Antibody Fv designs against an XRE family transcriptional regulator

The starting design was an antibody Fv set against a helix-and-loop surface of an XRE family transcriptional regulator from Bacteroidales. All structures and binding outcomes here are computed predictions, with no measured affinities behind them.

Target sequence: MKTEDKPNPLNRIKAVLAEKQISAKQLASAIGRNETSVSRWCNNRIQPSVTQLQEIALFLDVDMRELLCSTKNIDV

Starting design: VH: EVQLVESGGGLVQPGGSLRLSCAASGFTFSDYFIHWVRQAPGKGLEWVAYINIDSGYTSYADSVKGRFTISADTSKNTAYLQMNSLRAEDTAVYYCARQPIPTVGNHGLDYWGQGTLVTVSS VL: DIQMTQSPSSLSASVGDRVTITCRASQSVGKYVAWYQQKPGKAPKLLIYSASSLQSGVPSRFSGSRSGTDFTLTISSLQPEDFATYYCQQYFSAPYTFGQGTKVEIK

The two are predicted to dock like this:
């Protein structure tokens, strides 16, 4: 990659993990998923499926909507 | 009607190999993690490994990494534990057990097989 | 690794007694603690999951509770069939470690 392309963040998984004091490694083991994939989700390099968001939310004991960034327009 | 049946235990010399089987029935196999847990004679329970049947993800205790491999054949509803480079300290009863995946439940190991004995001795 | 320190290692009690077994996690495990009963020559049986949820088919005299990293299994009125060894387990983070066990003997 010749220039850095930062993904627009779509998920808040990293933020919610930090609030819960849970590591990406702990999440990976709890849901039985590859640690590399979980790390890439946390950095918004790839996105989990909707079903994978449900798995994460159930483990973290949060509403799965908390795992998503807002798409609302802030033009008030 | 839920059943987990272990087989393949026996007597083996140090450095040898065995493959344990865990045949499952009475439940949807891919809805569960399958674990192996062992118990040395007169000792407590030690977690060995698990597999997520749906994803194929595996995890191992440090004491068995590089020597043991957990796998599954979903067409046969069977999980396996391939044990290589066996040592005297691997002598134990080996149980398979199931744990629901997060979308099915939040239980621990909610059903256990009866175990199979592995003895590693000269 | 998360250590589960279980106490006592053994106890003797009479039928009808209230029995309490404790388990302390070396770090936070949330609610992800289970309790198992194992009788001699038998596989373990799940009693309590998610710290305090009673497994289907388990008598209501068994209960579990959590205070921080301290987890408790209580048998409200000990019965003769409750002679067994009890184990706690954390299933929060691999490796999914067990406590060393508590042997409950009937006087």
């Amino acid at each position: 990659m010749k220039t850095e392309d930062k993904p627009n963040p779509l998920n808040r998984i990293k933020a919610v993990l930090a609030e819960k004091q849970i590591s990406a490694k702990q999440l990976a083991s709890a849901i039985g998923r590859n640690e590399t994939s979980v790390s890439r989700w946390c950095n918004n390099r790839i996105q989990p499926s909707v079903t994978q968001l449900q798995e994460i939310a159930l483990f973290l004991d949060v509403d799965m909507r908390e795992l998503l960034c807002s798409t609302k327009n802030i033009d008030v | 009607e839920v059943q987990l049946v272990e087989s393949g235990g026996g007597l083996v010399q140090p450095g040898g190999s065995l493959r344990l089987s865990c045949a499952a029935s009475g439940f949807t196999f891919s809805d569960y993690f399958i674990h192996w847990v062992r118990q040395a004679p007169g000792k407590g329970l030690e977690w060995v490994a698990y597999i997520n049947i749906d994803s194929g993800y595996t995890s191992y205790a440090d004491s068995v990494k590089g020597r043991f491999t957990i796998s599954a054949d979903t067409s046969k509803n069977t999980a396996y534990l391939q044990m290589n480079s066996l040592r005297a300290e691997d002598t134990a009863v080996y149980y398979c057990a199931r744990q629901p995946i997060p979308t099915v439940g939040n239980h621990g190991l909610d059903y256990w097989g009866q175990g199979t004995l592995v003895t590693v001795s000269s | 690794d998360i250590q589960m320190t279980q106490s006592p290692s053994s106890l003797s009690a009479s039928v009808g007694d209230r029995v309490t077994i404790t388990c302390r996690a070396s770090q936070s495990v949330g609610k992800y603690v289970a309790w198992y009963q194992q009788k001699p020559g038998k596989a373990p049986k799940l009693l309590i999951y998610s710290a305090s949820s009673l497994q289907s088919g388990v008598p209501s005299r068994f209960s579990g509770s959590r205070s921080g990293t301290d987890f408790t299994l209580t048998i409200s009125s000990l019965q003769p069939e409750d002679f067994a060894t009890y184990y706690c387990q954390q299933y929060f983070s691999a490796p999914y470690t067990f406590g060393q066990g508590t042997k409950v003997e009937i006087k």

Binder residues carry H: or L: for the heavy or light chain, and target residues have no prefix. Numbering is sequential along each chain rather than by an antibody scheme.

H:Phe33 and H:Pro102 lay against Ile31, while H:Thr103 rested on Gln54 and Glu55. CDR-H2 followed the target from Ser29 into the Gly32–Asn34 loop, with H:Tyr50, H:Asn52 and H:Ser55 hydrogen bonding to its backbone. L:Tyr32 and L:Phe92 met Phe59, and L:Ala94 and L:Tyr96 hydrogen bonded to Ser29. Each variant was made from, and compared with, the best design up to that point, called the baseline.

1. H:P102L replaced the CDR-H3 proline that lay against Ile31. Predicted affinity increased, and this variant became the baseline. The leucine packed against Leu58 and Phe59 instead, probably because its longer nonpolar side chain could reach this hydrophobic patch on a target helix.

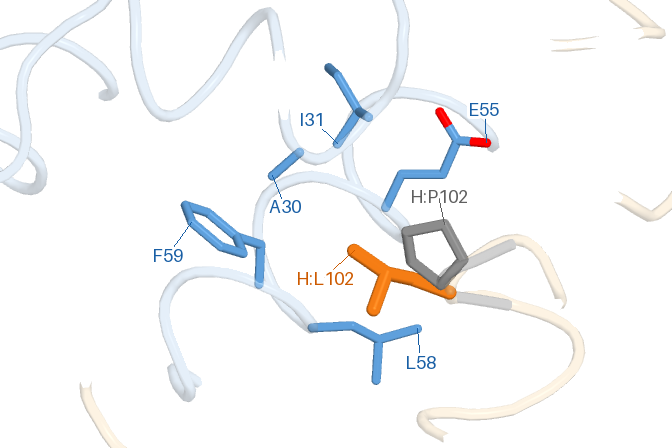
H:P102L beside Ile31, Leu58 and Phe59, with the old side chain in gray, the new one in orange and target residues in blue. Here and below, any dashes link polar atoms that lie close in one sampled model; the discussion ignores those that don't recur across predictions.

2. H:L102Q put a polar amide in place of the leucine touching Leu58 and Phe59. Predicted affinity fell sharply, and the edit was dropped. The complex could not be modelled with confidence, so no new contacts could be assigned. An amide would plausibly pay to shed its water against these side chains without finding a hydrogen-bonding partner.

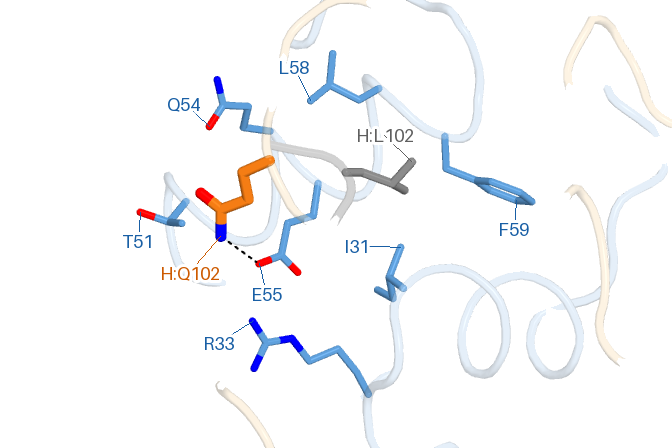
H:L102Q with target residues including Ile31, Glu55, Leu58 and Phe59.

3. H:Y57H/L:G30Y changed a CDR-H2 tyrosine lying along Gly32, Arg33 and Asn34, and a CDR-L1 glycine with no persistent target contact. The calculation favored the pair, and both edits entered the baseline. H:His57 covered the same loop residues, while L:Tyr30 packed against Ile22 and hydrogen bonded to the Lys20 backbone. The added light-chain contacts offered a likely explanation, although neither edit was tested alone.

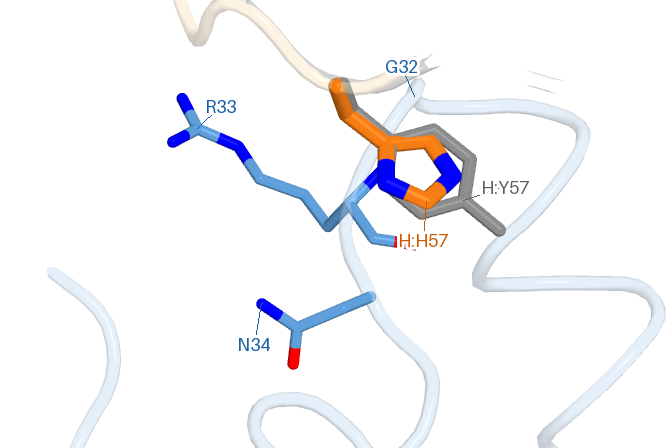
H:Y57H beside Gly32, Arg33 and Asn34.

4. L:F92V shortened the CDR-L3 residue spanning Ile22, Gln26 and Phe59. Predicted affinity decreased, so the phenylalanine stayed. Valine kept Gln26 and Phe59 but no longer reached Ile22. L:Tyr30 traded its Lys20 hydrogen bond for one to Asp61, and L:Lys31 formed a salt bridge with Asp61, while H:Asn52 lost its bond to Gly32 and H:Ser55 its contact with Arg33. The large ring may have both filled space and steadied the Fv's position, a role the new polar contacts did not replace.

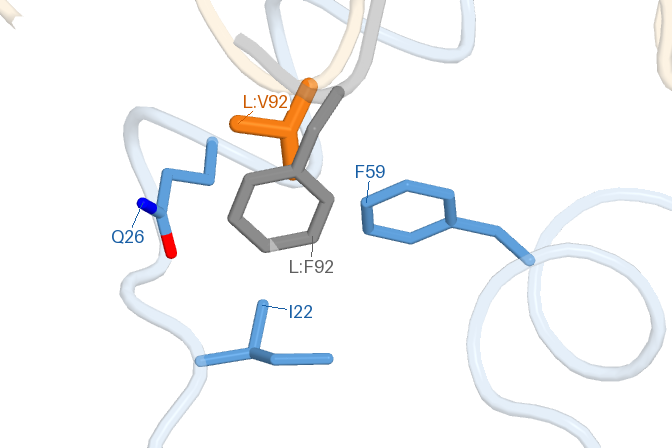
L:F92V beside Ile22, Gln26 and Phe59.

5. L:Y32R exchanged the CDR-L1 tyrosine that packed against Phe59 and hydrogen bonded to its backbone. The variant was strongly disfavored by the calculation and was set aside. No reliable bound arrangement emerged. A flexible, charged side chain was probably a poor substitute for a ring on this nonpolar surface.

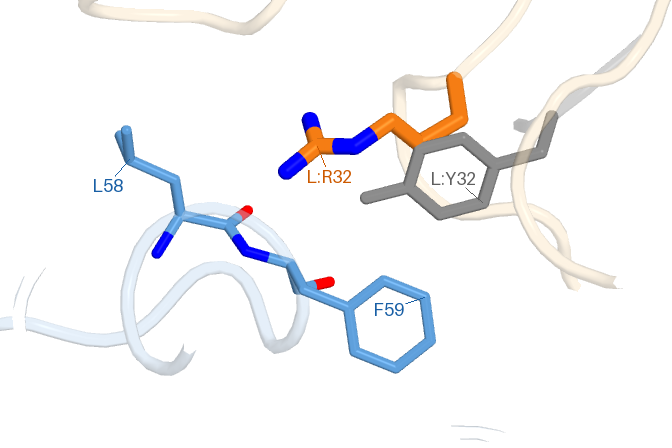
L:Y32R beside Leu58 and Phe59.

6. L:Y32W/L:S93T enlarged the ring against Phe59 and added a methyl group to a CDR-L3 serine that only grazed Gln26 and Ser29. Predicted affinity stayed about level, and the baseline stood. Tryptophan still packed on Phe59 but lacked the backbone hydrogen bond, while threonine rested on Gln26 and hydrogen bonded to Ser29. Either both edits mattered little or their effects cancelled.

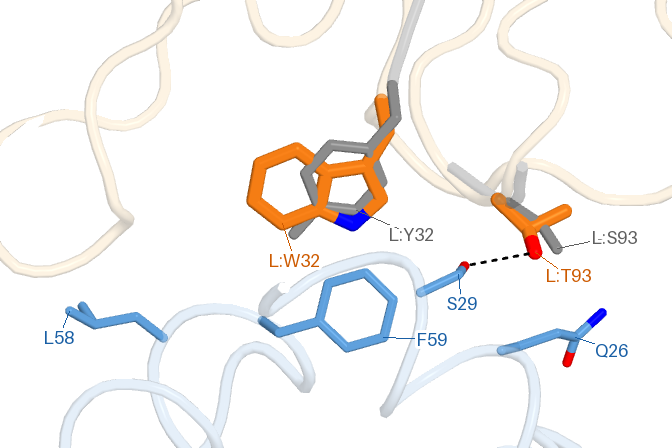
L:Y32W/L:S93T with Gln26, Ser29, Leu58 and Phe59.

7. H:N52R/L:S93A replaced the CDR-H2 asparagine that lay on Gly32 and hydrogen bonded to the Ile31 and Gly32 backbone, along with the serine grazing Gln26 and Ser29. Predicted affinity rose, and both edits were carried forward. H:Arg52 kept the Ile31 bond and Gly32 packing and added a salt bridge to Glu55, while L:Ala93 settled against Gln26. The hydrogen bond to Gly32 disappeared, as did the contact between H:Ser55 and Arg33. The salt bridge may have outweighed these losses and the nearby positive charge of Arg33, but the alanine could also have contributed.

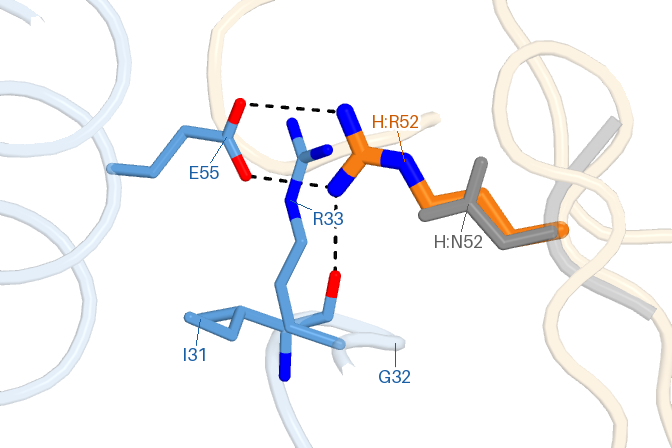
H:N52R beside Ile31, Gly32, Arg33 and Glu55.

8. L:Y32F removed just the hydroxyl from the tyrosine that lay on Phe59 and bonded to its backbone. Predicted affinity was essentially unchanged, and the baseline kept tyrosine. Phenylalanine preserved the packing without the hydrogen bond, suggesting that the ring supplied most of this position's value.

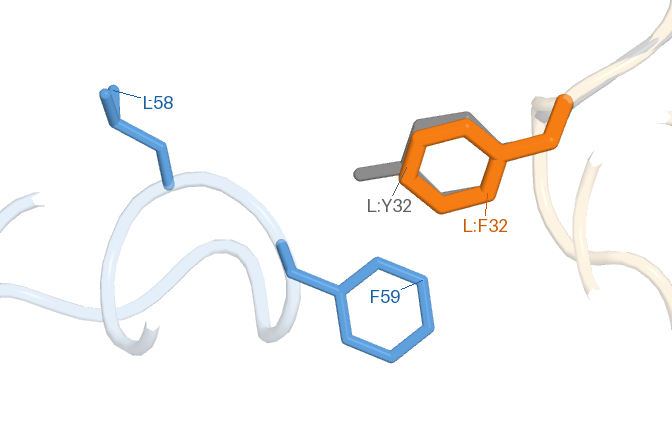
L:Y32F beside Leu58 and Phe59.

9. H:I101N/L:Y32F combined the same edit at the Phe59 contact with a change to a CDR-H3 isoleucine that had no lasting hold on the target. The calculation showed no clear preference, so neither edit was kept. L:Phe32 again packed on Phe59, and H:Asn101 only brushed Glu55. Since L:Y32F alone was neutral, position H:101 appeared to contribute little with either side chain.

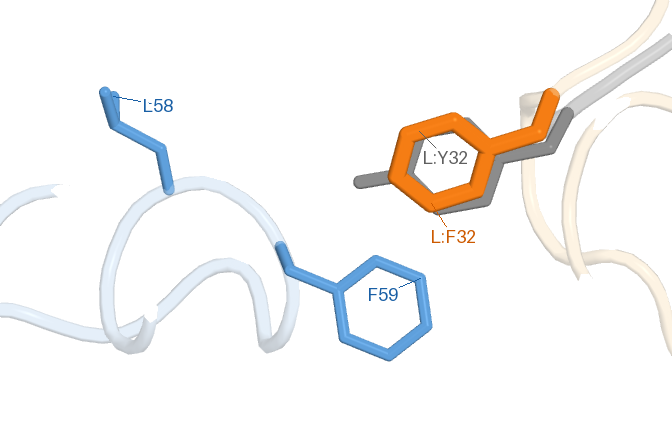
L:Y32F, from the H:I101N/L:Y32F variant, beside Leu58 and Phe59.

10. H:R52A/L:Y32L cut back the arginine engaging Ile31, Gly32 and Glu55 and replaced the tyrosine on Phe59 with an aliphatic residue. Predicted affinity decreased steeply, and the pair was discarded. Alanine retained only the Gly32 packing, and leucine touched Phe59 without a hydrogen bond. H:Tyr50 also came away from Gly32. A new salt bridge from H:Asp54 to Arg33 and an added hydrogen bond from L:Tyr96 to Ser29 did not compensate. Losing the Glu55 salt bridge and losing the ring were both plausible causes.

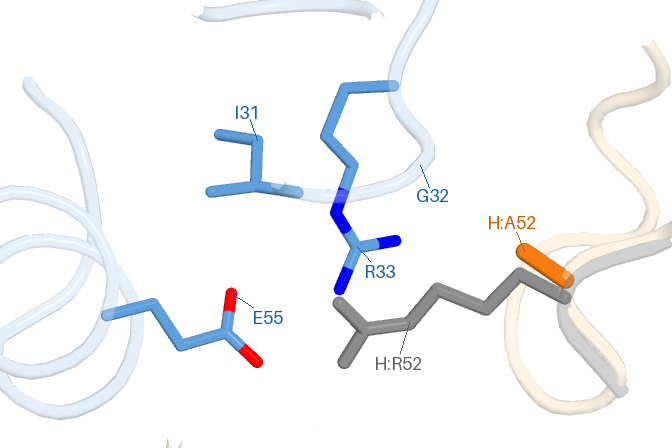
H:R52A beside Ile31, Gly32, Arg33 and Glu55.

11. L:Y32F/L:Y96D altered the tyrosines that hydrogen bonded to the backbone of Phe59 and Ser29, respectively. Predicted affinity held roughly steady, leaving the baseline in place. L:Phe32 stayed against Phe59, while L:Asp96 made no consistent target contact. The bond from L:Tyr96 therefore seemed dispensable, perhaps because H:Tyr50 and L:Ala94 also held Ser29.

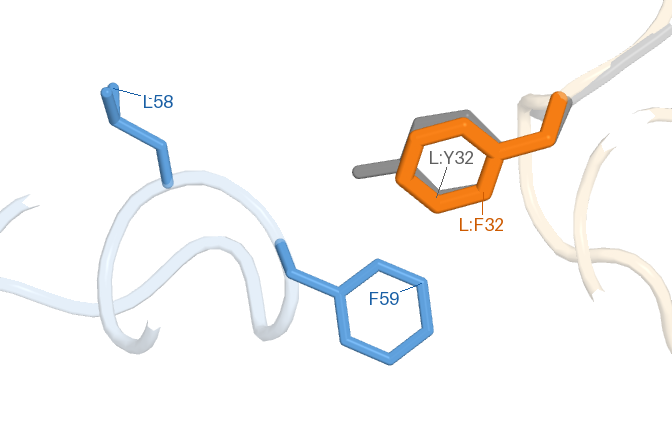
L:Y32F, from the L:Y32F/L:Y96D variant, beside Leu58 and Phe59.

12. H:F33Y/L:A94F added a hydroxyl to the CDR-H1 ring covering Ile31 and Gly32, and enlarged the CDR-L3 alanine whose backbone bonded to Ser29. The calculation heavily disfavored the combination, and it was not kept. H:Tyr33 hydrogen bonded to the backbone of Ala30, Ile31 and Gly32 but lost its packing on Ile31. L:Phe94 leaned on Ser29 without the backbone bond. H:Leu102 picked up Glu55, whereas H:Tyr50 left Gly32 and L:Tyr96 lost its Ser29 bond. Crowding around this helix end may have cost more than the new bonds returned, though either edit could have been responsible.

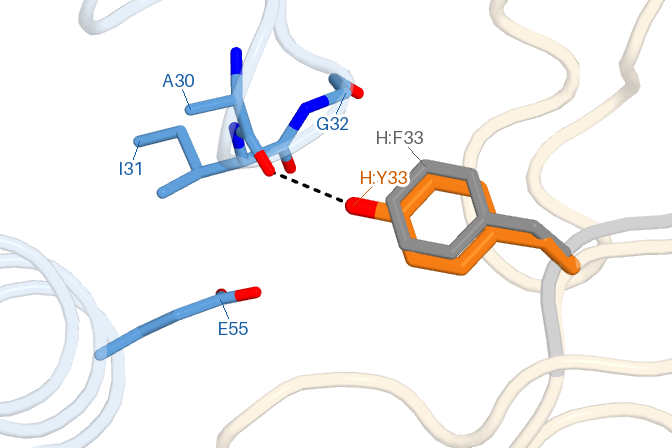
H:F33Y beside Ala30, Ile31, Gly32 and Glu55.

13. L:K31S/L:A94Q changed a CDR-L1 lysine in marginal contact with Asp61 and the alanine bonded to Ser29. A large fall in predicted affinity followed, and the baseline was retained. Serine had no regular target contact, glutamine scarcely reached Ser29, and L:Ala93 slipped off Gln26. As in variant 12, a larger residue at L:94 coincided with loss of the backbone bond, which suggested limited room there. Neither variant isolated that position, however, and removing the lysine's charge may also have mattered.

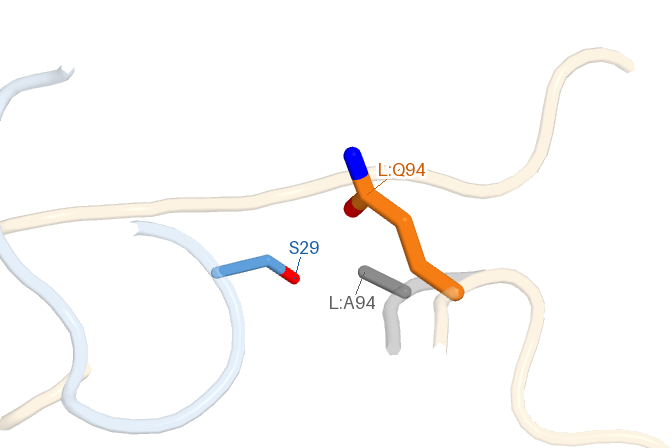
L:A94Q beside Ser29.

14. L:Y32L alone replaced the tyrosine that packed on Phe59 and bonded to its backbone. Predicted affinity fell, and tyrosine remained. Leucine still touched Phe59, but so had the neutral phenylalanine, which also lacked the hydrogen bond. A flat aromatic face thus seemed to fit better than a branched aliphatic group. The fall was smaller than in variant 10, implying that H:R52A had added to that loss.

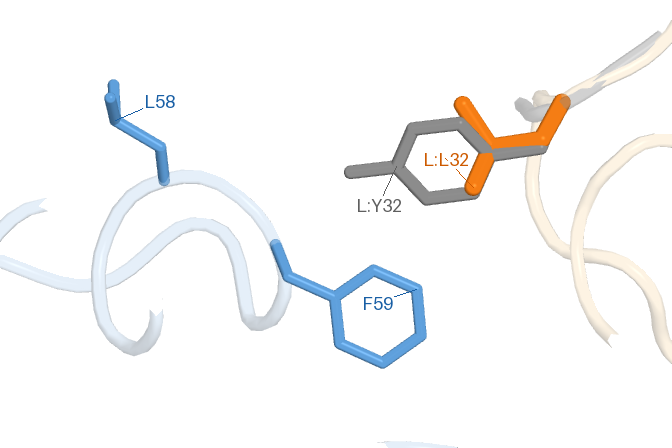
L:Y32L beside Leu58 and Phe59.

15. H:H57Q replaced the histidine resting on Gly32 and Arg33. There was little change in predicted affinity, and histidine was retained. Glutamine packed on the same residues, suggesting that this loop contact did not require a ring.

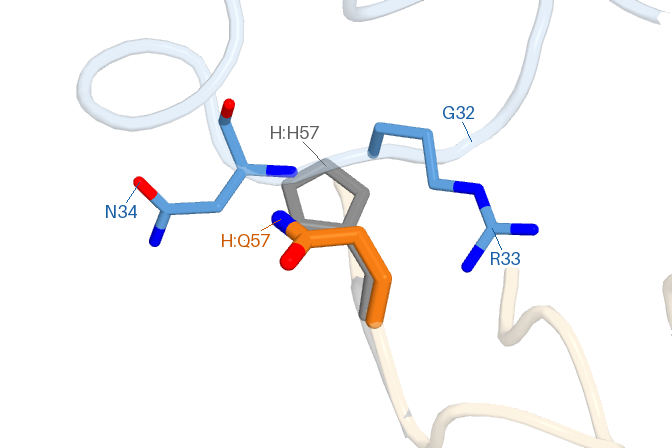
H:H57Q beside Gly32, Arg33 and Asn34.

The best design overall was variant 7, which carried H:N52R/H:Y57H/H:P102L and L:G30Y/L:S93A. Its predicted affinity was far above that of the starting design, and its interface was modelled with confidence.

Final design: VH: EVQLVESGGGLVQPGGSLRLSCAASGFTFSDYFIHWVRQAPGKGLEWVAYIRIDSGHTSYADSVKGRFTISADTSKNTAYLQMNSLRAEDTAVYYCARQPILTVGNHGLDYWGQGTLVTVSS VL: DIQMTQSPSSLSASVGDRVTITCRASQSVYKYVAWYQQKPGKAPKLLIYSASSLQSGVPSRFSGSRSGTDFTLTISSLQPEDFATYYCQQYFAAPYTFGQGTKVEIK

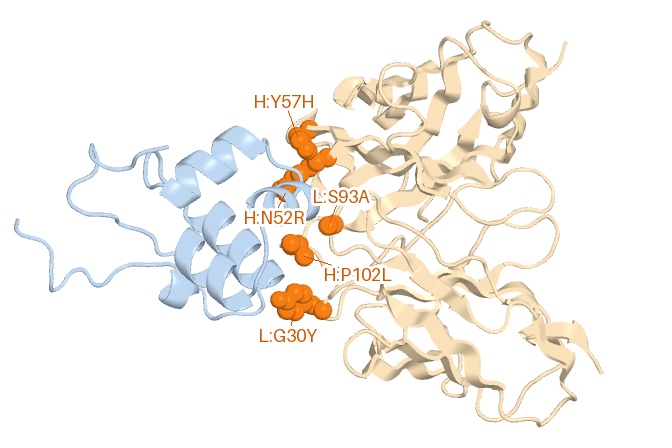
The final complex, with the target in pale blue, the binder in pale orange and side chains that differ from the start as orange spheres.

Against this target, the predictions chiefly favored nonpolar cover for Leu58, Phe59 and Ile22: leucine at H:102, an aromatic ring at L:32 and phenylalanine at L:92. They also favored arginine at H:52, reaching Glu55, and tyrosine at L:30, reaching Lys20 and Ile22, although each arrived with a partner edit. H:57, H:101 and L:96 tolerated the substitutions tried. Keeping phenylalanine at H:33 and alanine at L:94 looked prudent, on evidence from paired edits only. The calculations argued against polar or charged replacements for the side chains covering Leu58 and Phe59, against a small residue at L:92, and against giving up close packing for extra hydrogen bonds or salt bridges.